A tryptophan on one of the target's helices offers a broad aromatic face, in a site that mixes nonpolar and charged side chains. The target is a DUF6922 domain-containing protein from the Microgenomates group, possibly a single domain of it, and the binder is a nanobody.

Target sequence: MIPKRLQGVLWSKRVSKLDKKRDAAYIVHQVLAHGGWQDLGWLIRTYGLGRIKRVFLDNPFRGYRPEKLNFAARILLGLKGFDEGKYGQTQLGRSR

Starting nanobody: QVQLQESGGGLVQAGGSLRLSCAKSGRISSLLPMGWFRQAPGKEREFVAAIRLSDGSTNYADSVKGRFTILRDKGMNTAYLQMNSLEPEDTAVYYCAAFDANYDSGSAHEFWGQGTQVTVSS

In silico complex, binder last:
């Protein structure tokens, strides 16, 4: 079951209507990009780091602020190289 | 069970420096990130910095980049937060946090220290 406290992180759909398998890419990215450390604990217990890493790499998402992207990819997932340009928010000469 | 012990807080004048320490103890399943958060009066707890103990990779909040440095000791037991060019806006209770996660089992546990006060006078 997806905890109700995640509704503030998973804002596009009611938590009761999300499916952990079908909606995995949405859930993984939203929690990585916007969740706190308790939420990251739940994510790891739910999917495992290997699955999270595969979803992250296979399904690029442009919703990350730079420090959240670096934390998710390098600190949590231990990635050394990936196409960062596919994940950062689009900018027109502004800060990220 | 992992336990986190913070030290090094105190009062310092603006422009000064302070070094926080966080030592972890107890059984460790893996060397996942340790980090620092802070909470000023009337505000939510916010991220400051994190380090991946196994390889030394770091991450910083924009508000502290260039002023704060997170470090680890050689034993991978202790994280340090070197805080330079301190400003009154850095005044907060600083909390150490860590993940202890087991890649093989998929388990993960987040741990928090009790907090240490940092006060920056103008």
């Amino acid at each position: 079951m997806i905890p109700k406290r995640l509704q503030g992180v998973l804002w596009s759909k009611r938590v009761s209507k999300l499916d952990k398998k079908r909606d995995a890419a949405y859930i993984v990215h939203q929690v990585l990009a916007h969740g706190g450390w308790q939420d990251l604990g739940w994510l790891i217990r739910t999917y495992g780091l290997g699955r999270i890493k595969r979803v992250f790499l296979d399904n690029p998402f442009r919703g990350y602020r730079p420090e959240k992207l670096n934390f998710a990819a390098r600190i949590l997932l231990g990635l050394k190289g990936f196409d960062e340009g596919k994940y950062g928010q689009t900018q027109l000469g502004r800060s990220r | 069970q992992v336990q986190l012990q913070e030290s090094g807080g105190g009062l310092v004048q603006a422009g000064g420096s302070l070094r926080l320490s966080c030592a972890k103890s107890g059984r460790i399943s893996s060397l996942l990130p340790m980090g620092w958060f802070r909470q000023a009066p009337g505000k939510e707890r916010e991220f400051v910095a994190a380090i991946r103990l196994s390889d030394g990779s770091t991450n910083y909040a924009d508000s502290v980049k260039g002023r704060f440095t997170i470090l680890r000791d050689k034993g991978m037991n202790t994280a340090y937060l070197q805080m330079n060019s301190l400003e009154p806006e850095d005044t907060a209770v600083y909390y150490c946090a860590a993940f202890d996660a087991n890649y093989d089992s998929g388990s993960a546990h987040e741990f928090w220290g009790q907090g240490t006060q940092v006060t920056v006078s103008s």

Numbering runs sequentially along each chain, without an antibody scheme. All structures and binding outcomes here are computed, with no measured affinity behind them. Each variant is built on and compared with the reference, the best design so far. Mutated positions always belong to the binder.

## Variant 1: position 52

What does R to I at position 52, in CDR2, do?

Prediction: Binding is much weaker. Binder R52 hydrogen-bonds to the backbone of target I75 and L76 and lies against I75 and G78. Isoleucine's side chain cannot donate hydrogen bonds, a plausible cause, though the variant has no reliable pose to confirm it.

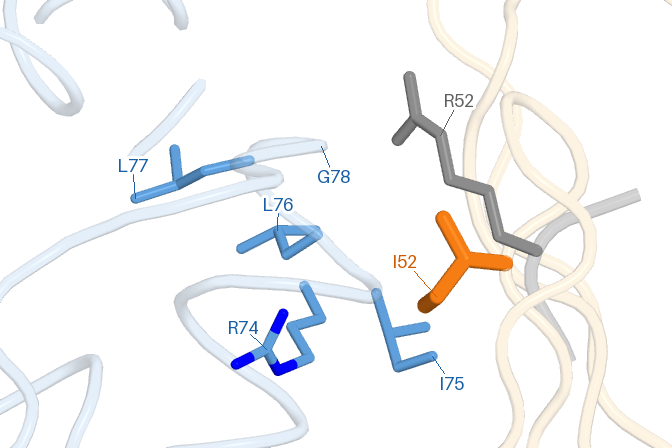
R to I at position 52 near target I75, L76 and G78, overlaid on the reference pose, with the old side chain gray, the new one orange and target residues blue. In every panel, a dashed line is a polar contact in that particular model; the text counts only contacts that most of the models share.

## Variant 2: position 97

How does A to P at position 97, at the base of CDR3, fare?

Prediction: It underperforms in silico. Binder A97 rests against the tryptophan, target W37. Proline may distort the backbone here, but the variant's placement is too uncertain to tell.

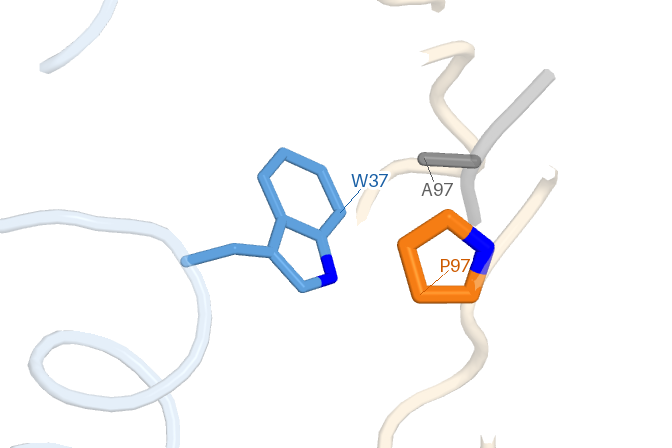
A to P at position 97, beside target W37.

## Variant 3: positions 52 and 97

What about R to N at position 52 with A to G at position 97?

Prediction: The pair scores far below the reference. Asparagine is polar but lacks arginine's reach, and glycine removes the methyl group touching target W37. No dependable pose emerges, and either mutation could be responsible.

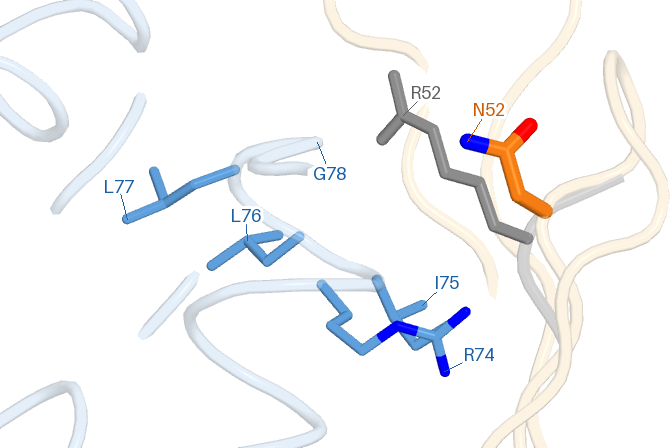
R to N at position 52, near target I75, L76 and G78.

## Variant 4: positions 106 and 110

What follows from G to N at position 106 and E to I at position 110, both in CDR3?

Prediction: Binding is much stronger. Binder G106 only grazes target I44 and R45, whereas asparagine packs against R45. Isoleucine keeps glutamate's contact with target Q38 and adds W37, a natural partner for a nonpolar side chain. Binder Y103 also gains target G50. Neither mutation can be credited alone, and both enter the reference.

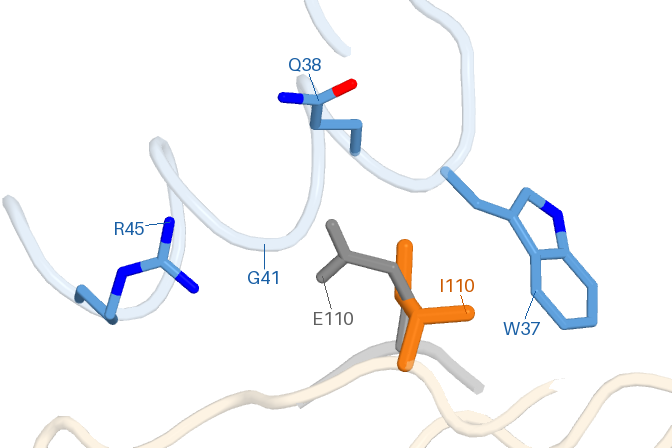
E to I at position 110, near target W37 and Q38.

## Variant 5: position 99

How does F to L at position 99, in CDR3, compare?

Prediction: The mutation strengthens binding and is carried forward. Phenylalanine touches target W37, L40, G41, I44 and L76, while leucine retains only W37. The contacts do not explain the gain; perhaps the ring crowds this spot.

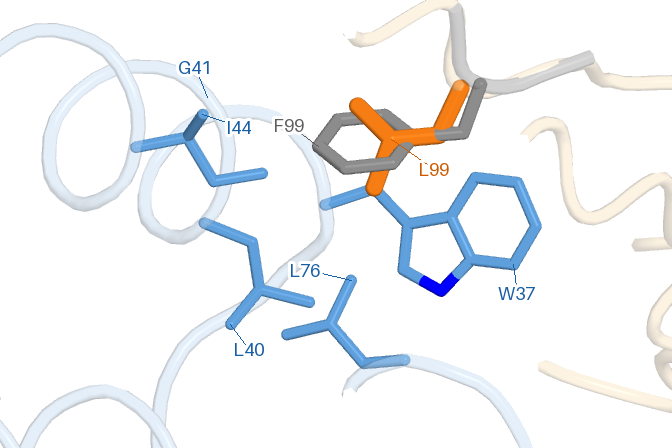
F to L at position 99, among target W37, L40, G41, I44 and L76.

## Variant 6: positions 52 and 97

What happens with R to S at position 52 and A to V at position 97?

Prediction: This variant underperforms badly in silico. Serine merely brushes target I75 and loses arginine's hydrogen bonds, while valine stays on target W37. Binder L32, P33 and L99 gain packing, to no avail. The lost bonds are a likely cause, though valine may contribute.

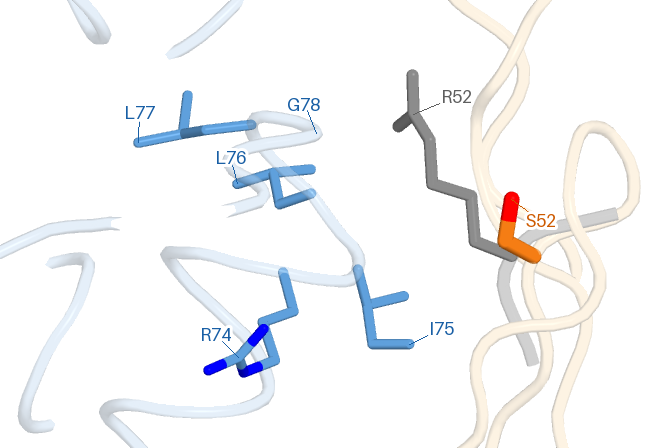
R to S at position 52, near target I75, L76 and G78.

## Variant 7: position 33

What does P to I at position 33, in CDR1, bring?

Prediction: It scores above the reference and replaces it. Proline touches only target I75, while isoleucine spans W37, I75 and L76, apparently filling a nonpolar patch. Binder L31 also meets target L49, and binder N106 hydrogen-bonds to the backbone of target R45.

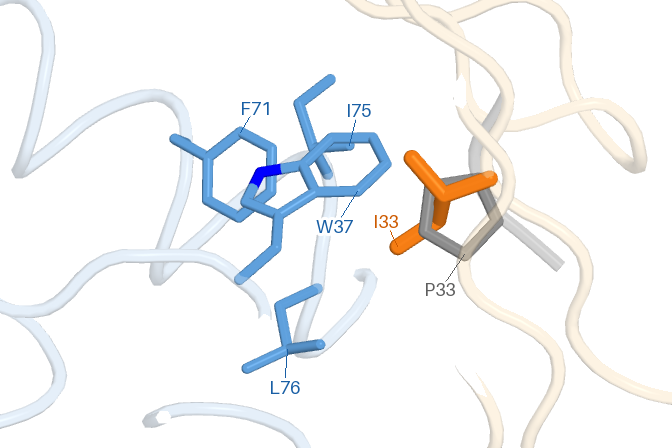
P to I at position 33, among target W37, I75 and L76.

## Variant 8: positions 33 and 97

How do I to A at position 33 and A to M at position 97 fare together?

Prediction: Binding weakens sharply. Alanine gives up target W37 and L76 and scarcely reaches I75, while methionine keeps position 97 on W37. Despite some new packing elsewhere, binder L31, T58 and L99 lose contacts. An emptied patch, a crowded tryptophan or both could be responsible.

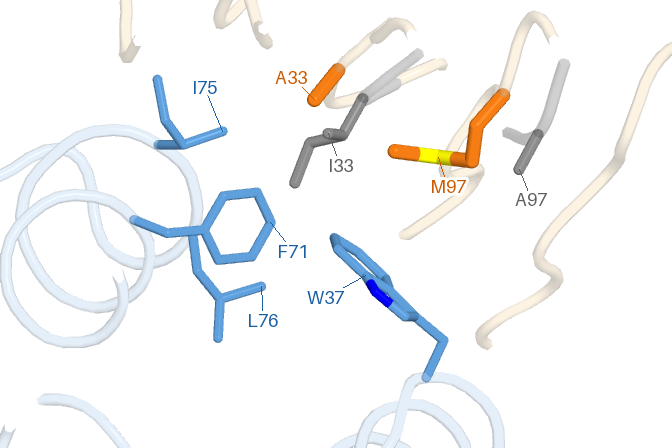
I to A at position 33 and A to M at position 97, near target W37, I75 and L76.

## Variant 9: position 110

What is the effect of I to M at position 110?

Prediction: The variant scores below the reference. Both side chains lie against target W37, but binder L31 loses target L49. The local contacts give no explanation, though a compact, branched side chain may sit better than flexible methionine.

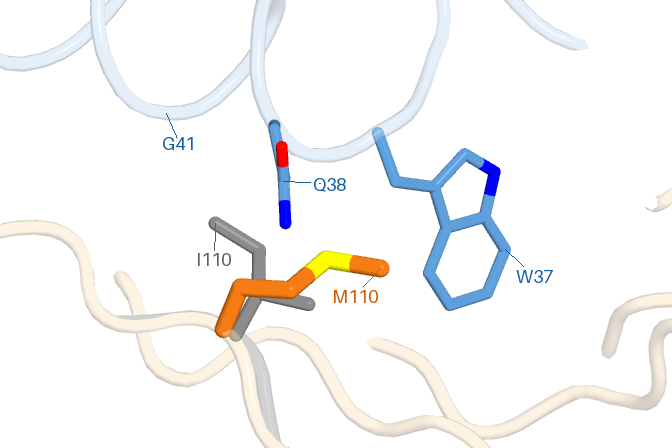
I to M at position 110, near target W37 and Q38.

## Variant 10: position 52

What comes of R to E at position 52?

Prediction: Binding is weaker. Glutamate still touches target I75 but cannot donate hydrogen bonds to backbone carbonyls, as arginine presumably does. Binder I33 gains target F71, while binder Y103 loses its hydrogen bond to the backbone of target L77.

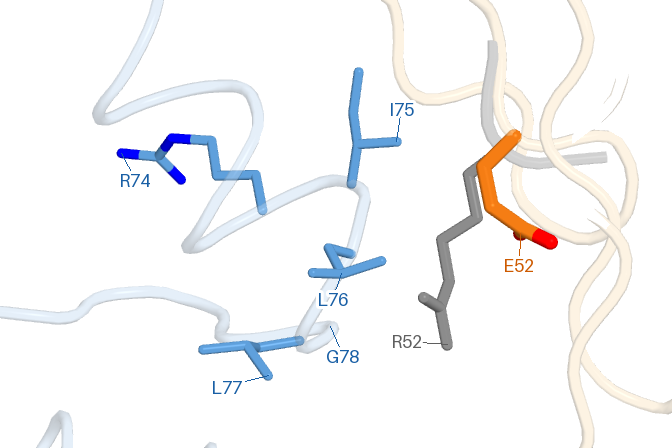
R to E at position 52, near target I75, L76 and L77.

## Variant 11: position 99

How does L to Y at position 99 perform?

Prediction: It scores far below the reference. Leucine touches only target W37, whereas tyrosine packs against W37, L40 and I44 and hydrogen-bonds to the backbone of W37, L40 and G41. Meanwhile binder L31, N59 and A101 lose contacts. As with phenylalanine, a bulky ring may cost more than its contacts return.

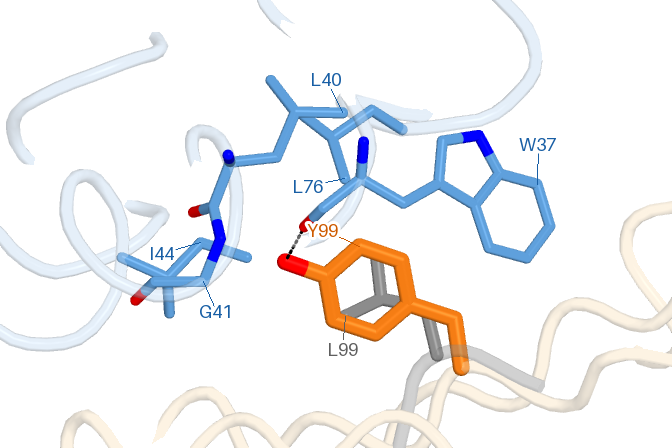
L to Y at position 99, among target W37, L40, G41 and I44.

## Variant 12: positions 33 and 59

What about I to M at position 33 with N to Y at position 59, in CDR2?

Prediction: Together they greatly weaken binding. Methionine keeps target W37 but trades I75 and L76 for F71. Tyrosine preserves asparagine's hydrogen bond to the backbone of target E67 but loses the one to N70. Binder T58 also releases target N70, and binder L31 and A50 lose packing. Either mutation may be unsettling the fit.

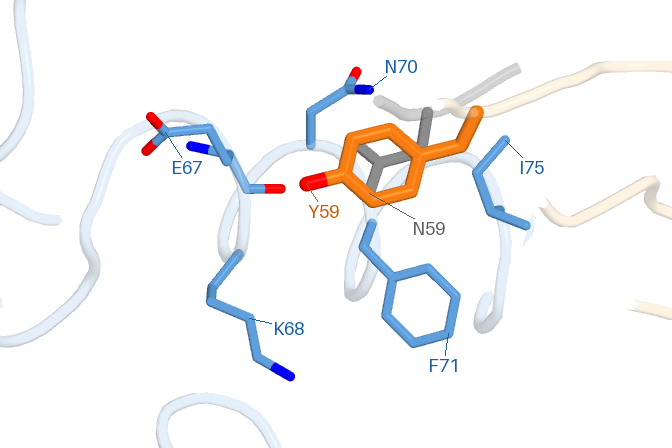
N to Y at position 59, near target E67, N70, F71 and I75.

## Variant 13: positions 106 and 110

Where do N to L at position 106 and I to V at position 110 lead?

Prediction: Binding is about the same, and the reference stays. Leucine still lies against target R45, without asparagine's hydrogen bond, and valine, branched like isoleucine, keeps target W37. Elsewhere, extra packing by binder I33 and L99 may offset the loss of binder Y103's hydrogen bond.

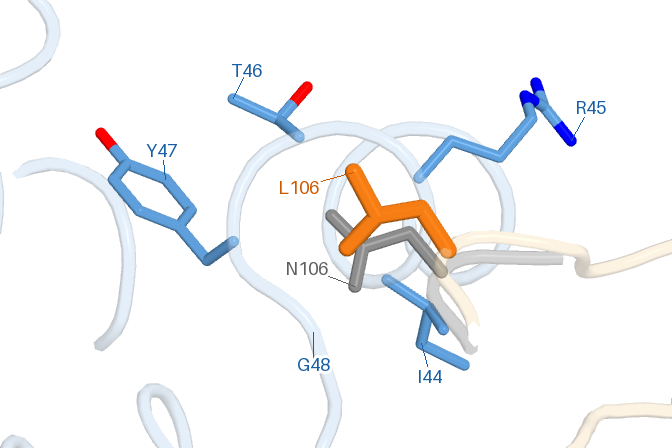
N to L at position 106, beside target I44 and R45.

## Variant 14: positions 103 and 107

What do Y to I at position 103 and S to I at position 107, both in CDR3, do?

Prediction: The variant scores level with the reference and is not kept. Tyrosine packs against target L49 and G50 and hydrogen-bonds to the L77 backbone, while its replacement hardly reaches L49 and G50. Position 107 only skims the target either way. New packing by binder I33, L99 and I110 may compensate.

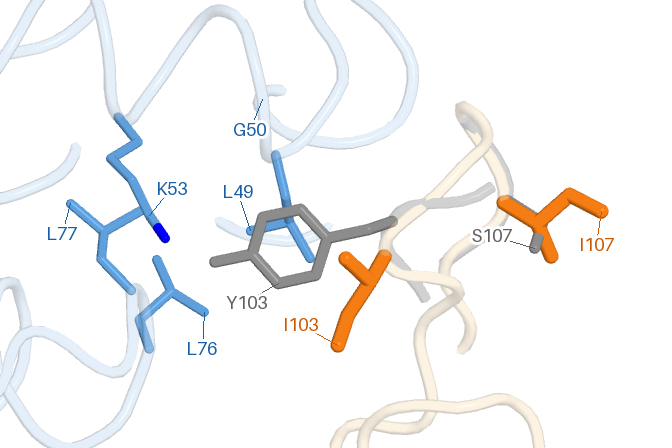
Y to I at position 103 and S to I at position 107, with target L49, G50 and L77.

## Variant 15: position 106

How does N to L at position 106 fare alone?

Prediction: Binding is essentially unchanged, so asparagine stays. Leucine preserves the packing against target R45 and drops the hydrogen bond to its backbone, which suggests that this bond adds little.

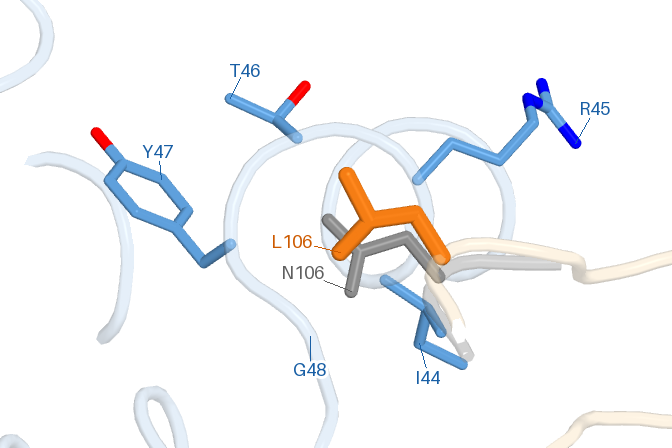
N to L at position 106, near target R45 and T46.

## Variant 16: position 33

What results from I to T at position 33?

Prediction: It underperforms in silico. Threonine keeps target W37 and I75 but loses L76. Binder L31 loses target L49, while binder Y103 gains target K53. A smaller, polar side chain probably suits this nonpolar patch less well.

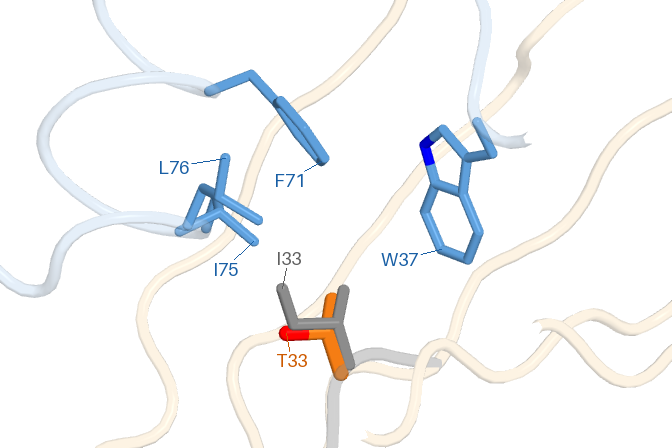
I to T at position 33, among target W37, I75 and L76.

## What this target wants

The best design is variant 7, with P to I at position 33, F to L at position 99, G to N at position 106 and E to I at position 110. Its modelled interface is confident, and its predicted binding is much stronger than the starting nanobody's.

Final nanobody: QVQLQESGGGLVQAGGSLRLSCAKSGRISSLLIMGWFRQAPGKEREFVAAIRLSDGSTNYADSVKGRFTILRDKGMNTAYLQMNSLEPEDTAVYYCAALDANYDSNSAHIFWGQGTQVTVSS

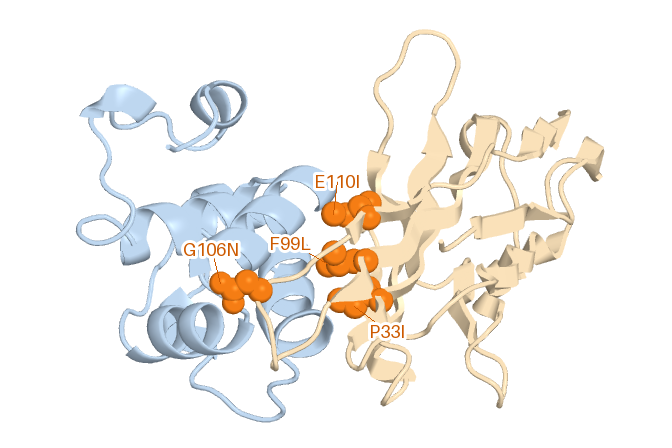
The whole final complex, with the target pale blue, the binder pale orange and side chains that differ from the start as orange spheres.

The predictions favor modest nonpolar side chains around target W37: isoleucine at binder position 33, which also reaches target I75 and L76, alanine at 97, leucine at 99, and isoleucine or perhaps valine at 110. They favor arginine at 52, hydrogen-bonding to the backbone of target I75 and L76. Binder N59, which bonds to target E67 and N70, also seems worth keeping, though it is never changed alone. Position 106 accepts asparagine or leucine against target R45, and positions 103 and 107 tolerate a joint change.

The predictions disfavor every tested replacement of binder R52, aromatic rings at 99, proline at 97, threonine at 33 and methionine at 110. Around this tryptophan, a side chain's fit appears to matter more than how much of the target it touches.